# Interface mutations in an antibody Fv against a Nostocales PH domain-containing protein

Target, a PH domain-containing protein from Nostocales (possibly one domain of it): MSKQEKGERVDALLQAAVSPTSEQIEAWIKELNDEIRSYESRYKMSSDDMRQALQTGEASNFPDICSWLALLKIRGQIENKYRRSRPQ

Starting Fv: VH: QVQLVQSGAEVKKPGASVKVSCKASGYTFKNRRINWMRQAPGQGLEWMGWIFTSSRITTYADKFQGRVTFTLDTSISTAYMELSRLRSDDTAVYYCARARDILTGNLAYWGQGTLVTVSS VL: DVVMTQSPLSLPVTLGQPASISCRSSQSLVTDHGINFLHWYLQKPGQSPQLLIYLASNRASGVPDRFSGSGSGTDFTLKISRVEAEDVGVYYCMQNLEMLFTFGQGTKLEIK

In silico complex, binder last:
């Protein structure tokens, strides 16, 4: 591996690791929130109520649940990784 | 063995109110929607709305908005539907029902129905 | 407001013969994940409605396999492969997309 190729790989890794700006993070969170809100509207319940229904066995194997849960997980991961500002 | 048991038949005059009860057993009452439907004699089923048993949030069908109220007594696992300013065309069998799964809303469990007769 | 239209409204059938009931929605009932919020009920004479099919094609517990549901979006069909005497009653489709519920007018199935 040449020195040039190593430099290009490190640059690509750094871009991946630190590529999002504050504006990109906020736009991403907004898109996630819009999708989550569409599920909450479709089922007329909060995401907390949906999670509680799953924990108590009142909701079961339903194809939309995996997508809804995945969005909540991704949002939490983004908030934890990039949450640098003081909460409001 | 989920069961929904409704109160008995009622005869009412125009202008009165009626309150139908729906007592649940065989499952945890909270975190469910109790739906209310009615069926006039010889007619089809008509949805009136639902109440969410944990938050008490309600959704009423537009036709009934302003005349119907859903309430709960969670200590006895009972939902109530009250319809006010009754008219003769409110004569119907009233049903409560809930879904097996809160997310699909497929009404799997139905009460036995309560006949409300409105006549002068 | 979603309108549900069933056909036929009256369905005389000979015992042992197939029956088919159509249900049409004024709006699409399918989600972006391919889930159709359409269900079928049977109300036998003098009884409360009972769930037959949920989410267009799934048989509810205890429902015989001679009942099947199909369709997606706006057009749905309930089929009975061989009608039995106990199948007499009124069949309803019902949509509940966004947890707002609408029933079809009903189809009265009778043995002729």

The site includes helical target residues, such as R42, Y43, D49 and D64, and loop residues, such as K44, M45, E58 and F62. In the starting design, heavy CDR3 lies against a largely hydrophobic patch around target M45 and F62. Heavy CDR1 and CDR2 reach target K44, D49 and E58, while the light chain covers target R42 to K44 and the region around D64.

Numbering is sequential along each chain, and residues without a heavy or light label belong to the target. All structures and binding effects described here are computed, not measured. Each design is built on and compared with the reference, the best design up to that point.

## The heavy loops and the light-chain edge

Design 1 combines N to Y at heavy position 31 with T to I at heavy position 104. The asparagine only grazes D49, Q52 and E58, and the threonine rests against F62. The pair strengthens predicted binding, and this design becomes the reference. Heavy Y31 lies against Q52 and A53, and heavy I104 keeps the F62 contact. Heavy R32 shifts from E58 to hydrogen bonds with the A53 and T56 backbone. Both new side chains may bury more surface, but their contributions cannot be separated.

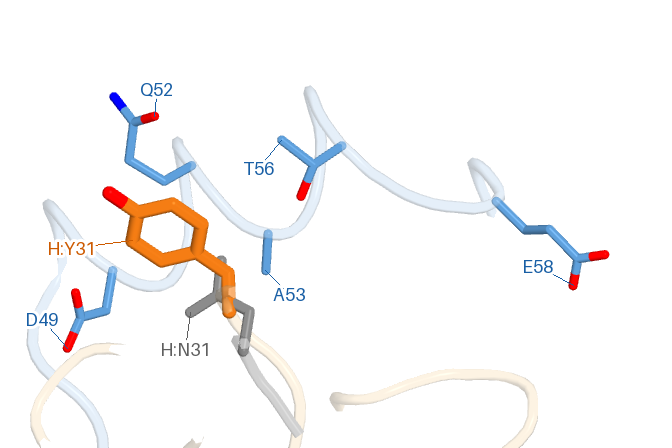
N to Y at heavy position 31 near D49, Q52, A53, T56 and E58, with the old side chain gray, the new one orange and target residues blue. Dashes in these pictures mark polar contacts in a single prediction; a bond that most other predictions lack is treated as absent in the text.

Design 2 carries D to F at light position 32 and L to V at light position 55. The aspartate forms a salt bridge with R42, while the leucine has no consistent target contact. The variant is predicted to engage the target about as strongly as the reference, which is retained. Neither new residue makes a lasting contact. The salt bridge appears dispensable, although new packing of heavy F52 against M45 and light F37 against F62 may compensate.

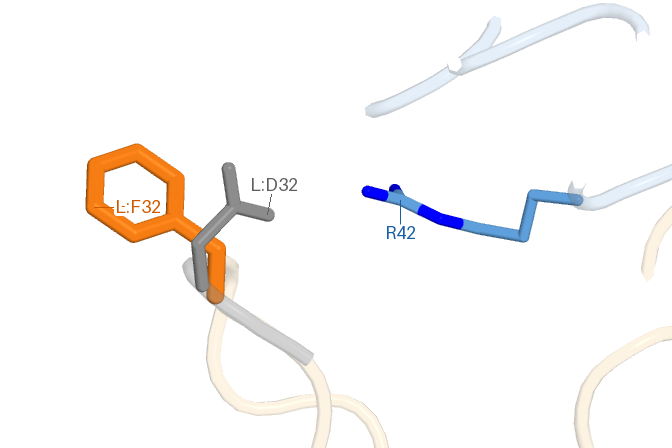
D to F at light position 32, beside target R42.

Design 3 introduces R to Y at heavy position 32 and S to R at heavy position 54. The arginine hydrogen-bonds to the A53 and T56 backbone, and the serine brushes D49. The computed outcome is strongly negative for binding, and both mutations are dropped. The complex cannot be modelled reliably, so contacts offer no explanation.

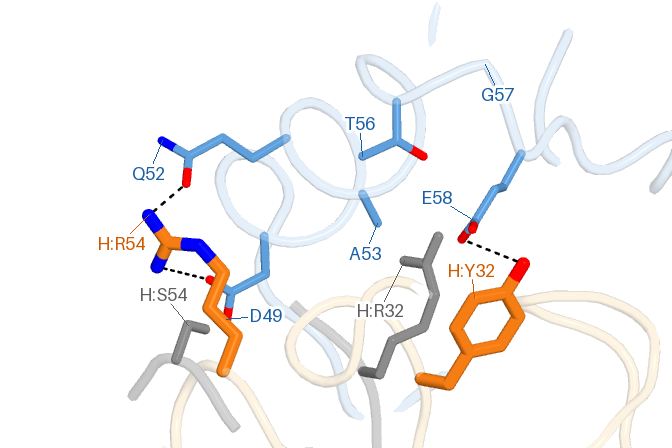
R to Y at heavy position 32 and S to R at heavy position 54, with target D49, A53, T56 and E58.

Design 4 pairs K to T at heavy position 30 with Y to S at heavy position 31. The lysine just reaches T56, and the tyrosine covers Q52 and A53. Predicted binding suffers greatly, and the reference stands. No dependable arrangement of the complex emerges. Loss of the ring's packing is a plausible cause, although that mutation is not tested alone.

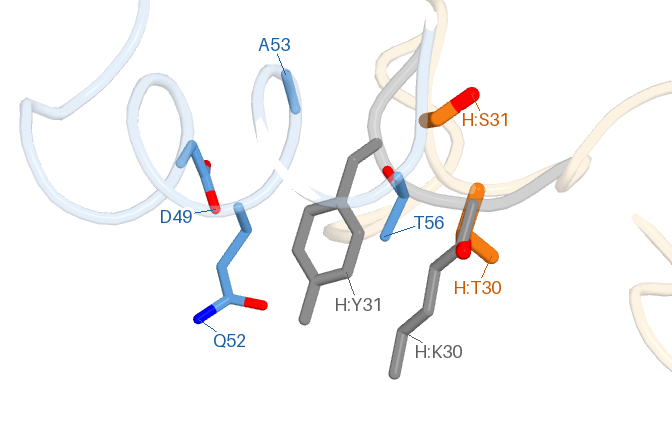
Y to S at heavy position 31 and K to T at heavy position 30, overlaid on the reference pose near target D49, Q52, A53 and T56.

Design 5 makes R to K at heavy position 32 and F to I at heavy position 52. The arginine bonds to the A53 and T56 backbone, and the phenylalanine sits against D49. Together the mutations sharply weaken predicted binding and are not kept. The Fv's placement is uncertain, but preserving charge at one position and hydrophobicity at the other seems insufficient, which suggests that shape matters.

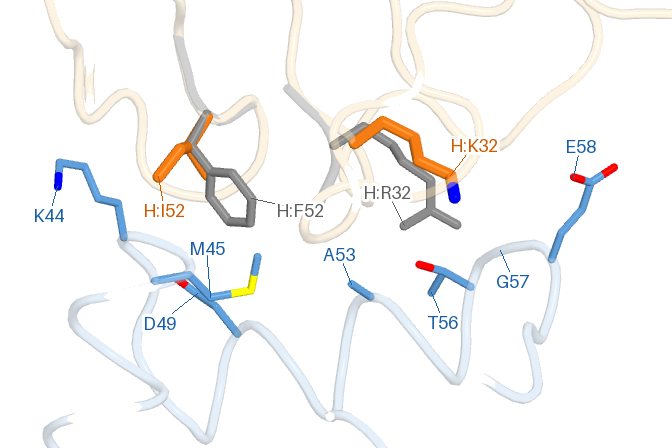
R to K at heavy position 32 and F to I at heavy position 52, overlaid on the reference pose near target M45, D49, A53 and T56.

Design 6 has one mutation, T to D at heavy position 59, where the threonine makes marginal contact with K44. The variant is expected to bind about as well as the reference and is not adopted. The aspartate also only skims K44, and light L100 loses its contact with that lysine. The opposite charges probably meet too loosely to help.

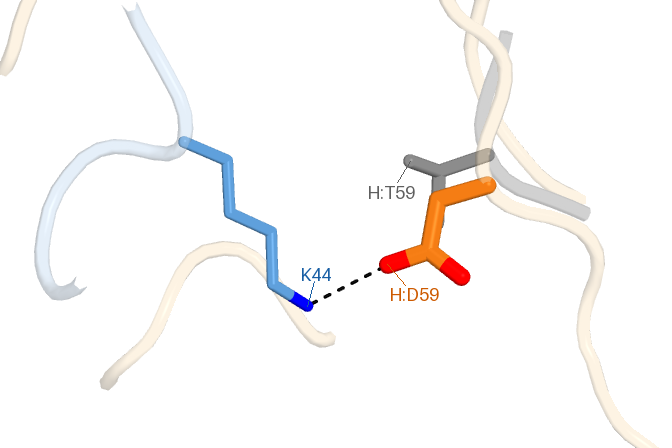
T to D at heavy position 59, beside target K44.

Design 7 combines Y to G at heavy position 31 with T to K at light position 31. The tyrosine contacts Q52 and A53, and the threonine contacts R42. The computed effect on binding is negative, so the reference remains. Light K31 still touches R42, but heavy G31 makes no stable contact. Heavy R32 trades its backbone hydrogen bonds for a salt bridge with E58. The missing ring, a more flexible loop or the positive charge beside R42 could each contribute.

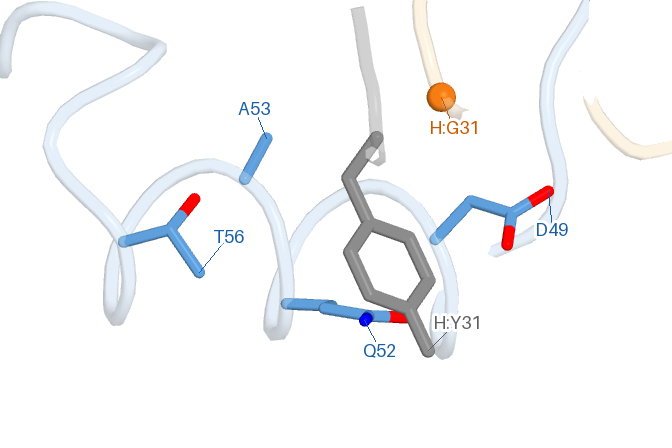
Y to G at heavy position 31, with target D49, Q52, A53 and T56.

## The hydrophobic patch and its surroundings

Design 8 joins Y to S at heavy position 31 with L to W at heavy position 103. The tyrosine lies on Q52 and A53, while the leucine nestles among Y43, M45, F62, I65 and W68. Predicted binding suffers severely, and the design is set aside without a reliable structure. Tryptophan may be too bulky, but design 4 shares the serine mutation, which could itself account for the loss.

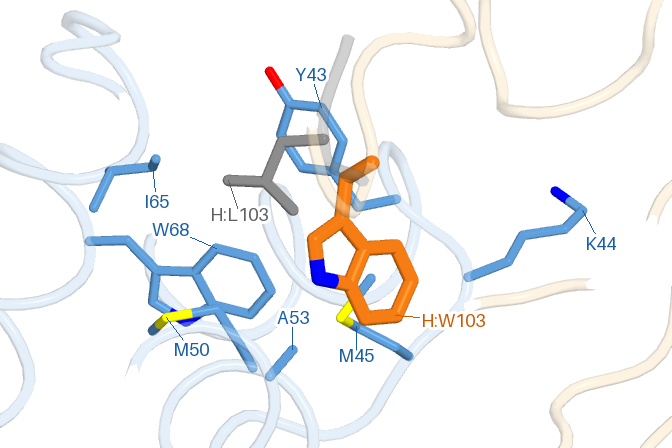
L to W at heavy position 103, overlaid on the reference pose among target Y43, M45, M50, I65 and W68.

Design 9 carries L to Y at heavy position 103 and F to Y at light position 37. The leucine occupies the hydrophobic patch, and the phenylalanine meets Y43. The pair leaves predicted binding essentially unchanged and is not carried forward. Heavy Y103 keeps most of the packing and hydrogen-bonds to the M50 and L54 backbone, while light Y37 bonds to Y43 and D64. These bonds may only repay the cost of removing water from the hydroxyl groups.

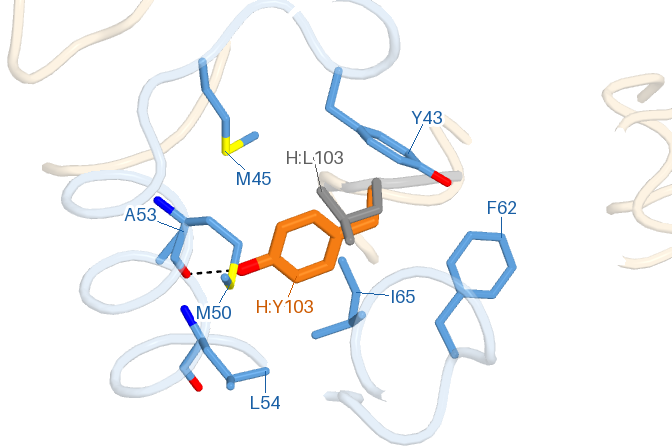
L to Y at heavy position 103, among target Y43, M45, M50, L54, F62 and I65.

Design 10 combines R to Y at heavy position 32 with E to D at light position 98. The arginine bonds to the A53 and T56 backbone, and the glutamate's own backbone bonds to K44. The variant is predicted to engage the target far less strongly than the reference and is discarded. There is no trustworthy structure to inspect, but the similar result of design 3 casts suspicion on heavy Y32.

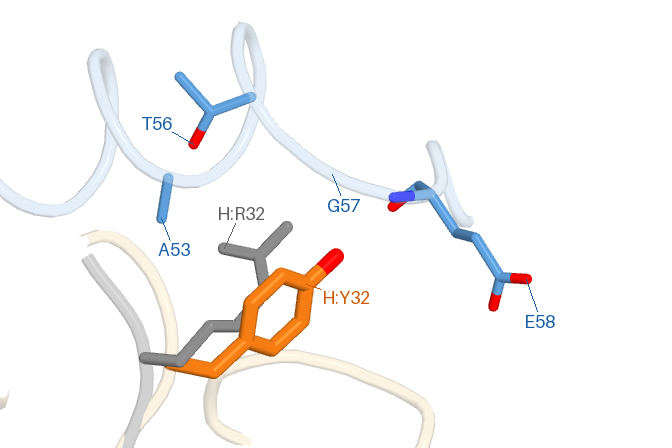
R to Y at heavy position 32, overlaid on the reference pose near target A53, T56, G57 and E58.

Design 11 introduces I to V at heavy position 102 and I to T at light position 35. The heavy isoleucine touches M45 and A53, and the light one touches F62 and P63. The computed outcome is positive for binding, making this the new reference. Heavy V102 retains M45, while light T35 retains F62 and hydrogen-bonds to D64. Light T31 also gains a bond to D64, as light H33 loses one. Threonine plausibly suits this border between an aromatic ring and a carboxylate, although the valine may share the credit.

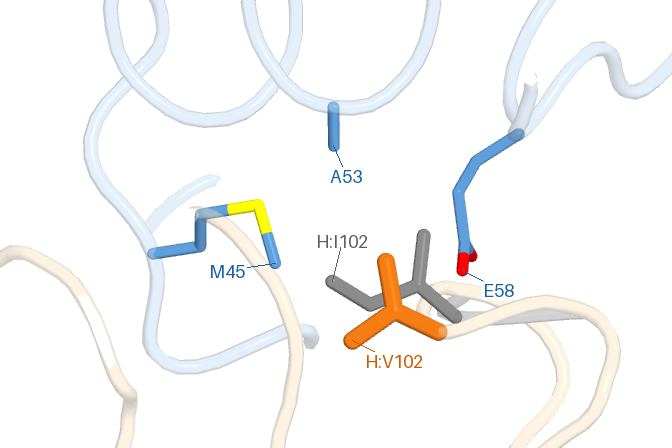
I to V at heavy position 102, with target M45, A53 and E58.

Design 12 makes W to Y at heavy position 50 and L to N at heavy position 103. The tryptophan rests on K44, and the leucine contacts Y43, M45, M50, F62 and I65. Modelled binding suffers greatly, and neither mutation is kept. The binding geometry is unresolved. A small polar amide probably suits the hydrophobic patch poorly, and the smaller ring beside K44 may add to the loss.

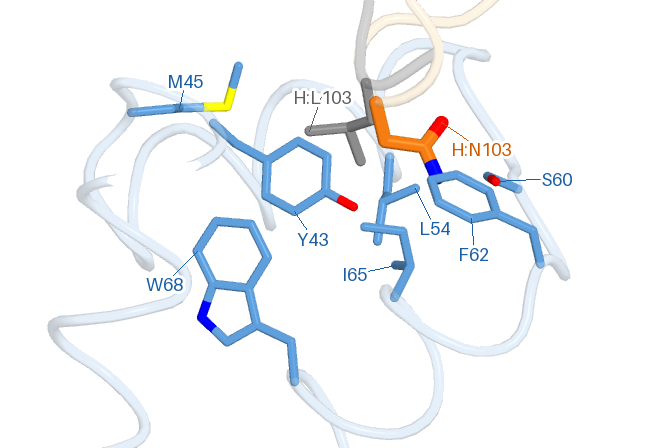
L to N at heavy position 103, overlaid on the reference pose among target Y43, M45, F62, I65 and W68.

Design 13 pairs L to F at heavy position 103 with E to D at light position 98. The leucine sits in the same patch, while the glutamate leans on R42 and bonds through its backbone to K44. Predicted binding is left about the same, and the reference holds. Heavy F103 additionally reaches A53 and L54, and light D98 forms a salt bridge with R42, but heavy R33 loses its bond to the K44 backbone. Gains and losses may cancel. The tolerance of light D98 here further implicates heavy Y32 in design 10.

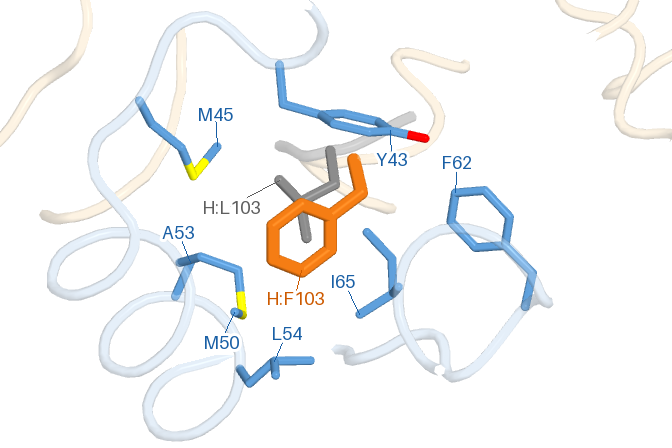
L to F at heavy position 103, among target Y43, M45, M50, A53, L54, F62 and I65.

## The charged rim at E58 and R42

Design 14 changes only R to L at heavy position 32. In the current reference, the arginine bonds to the T56 backbone and lies against E58, forming a salt bridge with it. The variant is predicted to engage the target more strongly and becomes the reference. Heavy L32 keeps the packing against E58, which heavy Y31 now also touches. A compact nonpolar side chain may fit here without the cost of desolvating a flexible, charged one or accommodating a tyrosine ring.

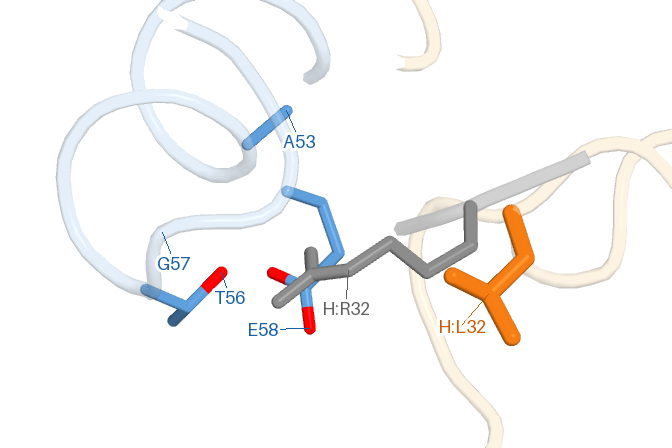
R to L at heavy position 32, with target A53, T56, G57 and E58.

Design 15 carries E to S at light position 98, where the glutamate contacts R42 and makes a backbone hydrogen bond to K44. The computed outcome is roughly flat for binding, and the reference is unchanged. Light S98 loses the R42 contact but keeps the backbone bond, suggesting that the glutamate side chain contributes little.

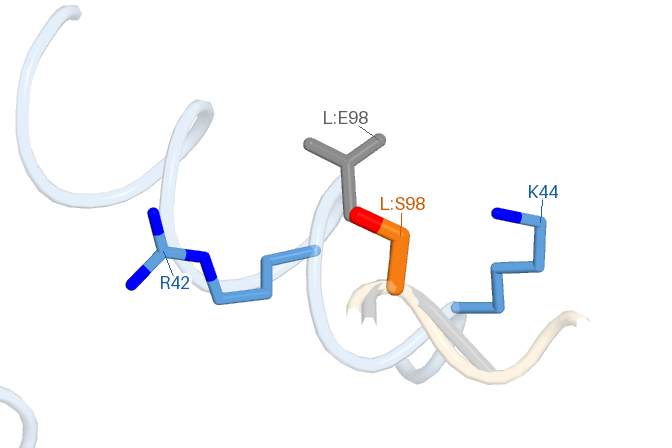
E to S at light position 98, beside target R42 and K44.

## The interface as a whole

Design 14 is the best overall, with far better predicted binding than the start. Its heavy chain carries N to Y at position 31, R to L at position 32, I to V at position 102 and T to I at position 104. Its light chain carries I to T at position 35.

Final Fv: VH: QVQLVQSGAEVKKPGASVKVSCKASGYTFKYLRINWMRQAPGQGLEWMGWIFTSSRITTYADKFQGRVTFTLDTSISTAYMELSRLRSDDTAVYYCARARDVLIGNLAYWGQGTLVTVSS VL: DVVMTQSPLSLPVTLGQPASISCRSSQSLVTDHGTNFLHWYLQKPGQSPQLLIYLASNRASGVPDRFSGSGSGTDFTLKISRVEAEDVGVYYCMQNLEMLFTFGQGTKLEIK

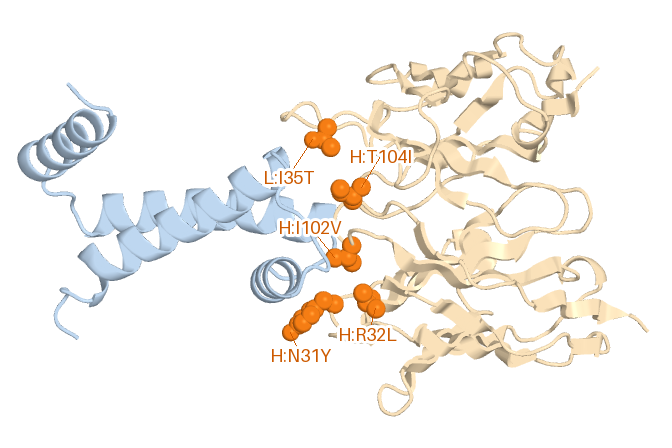
The whole final complex, with the target pale blue, the binder pale orange and side chains that differ from the start as orange spheres.

The predictions favor a hydrophobic heavy CDR3 against Y43, M45, F62 and I65. Leucine suffices at heavy position 103, flanked by heavy V102 and heavy I104, and designs with phenylalanine or tyrosine there do about as well. In heavy CDR1, they favor tyrosine at position 31 over Q52 and A53, and leucine at position 32 against E58, the only gain traced to a single mutation. On the light chain, threonines at positions 31 and 35 appear to suit D64, while position 98 seems to contribute mainly through its backbone.

The predictions disfavor serine or glycine at heavy position 31, tyrosine at heavy position 32 and asparagine at heavy position 103, although all of this evidence comes from paired mutations. The same caveat applies to avoiding heavy K32 and heavy W103, and to preserving heavy W50 and heavy F52. Added hydrogen bonds or salt bridges do not reliably improve predicted binding at this site, where a well-fitting side chain appears to matter more.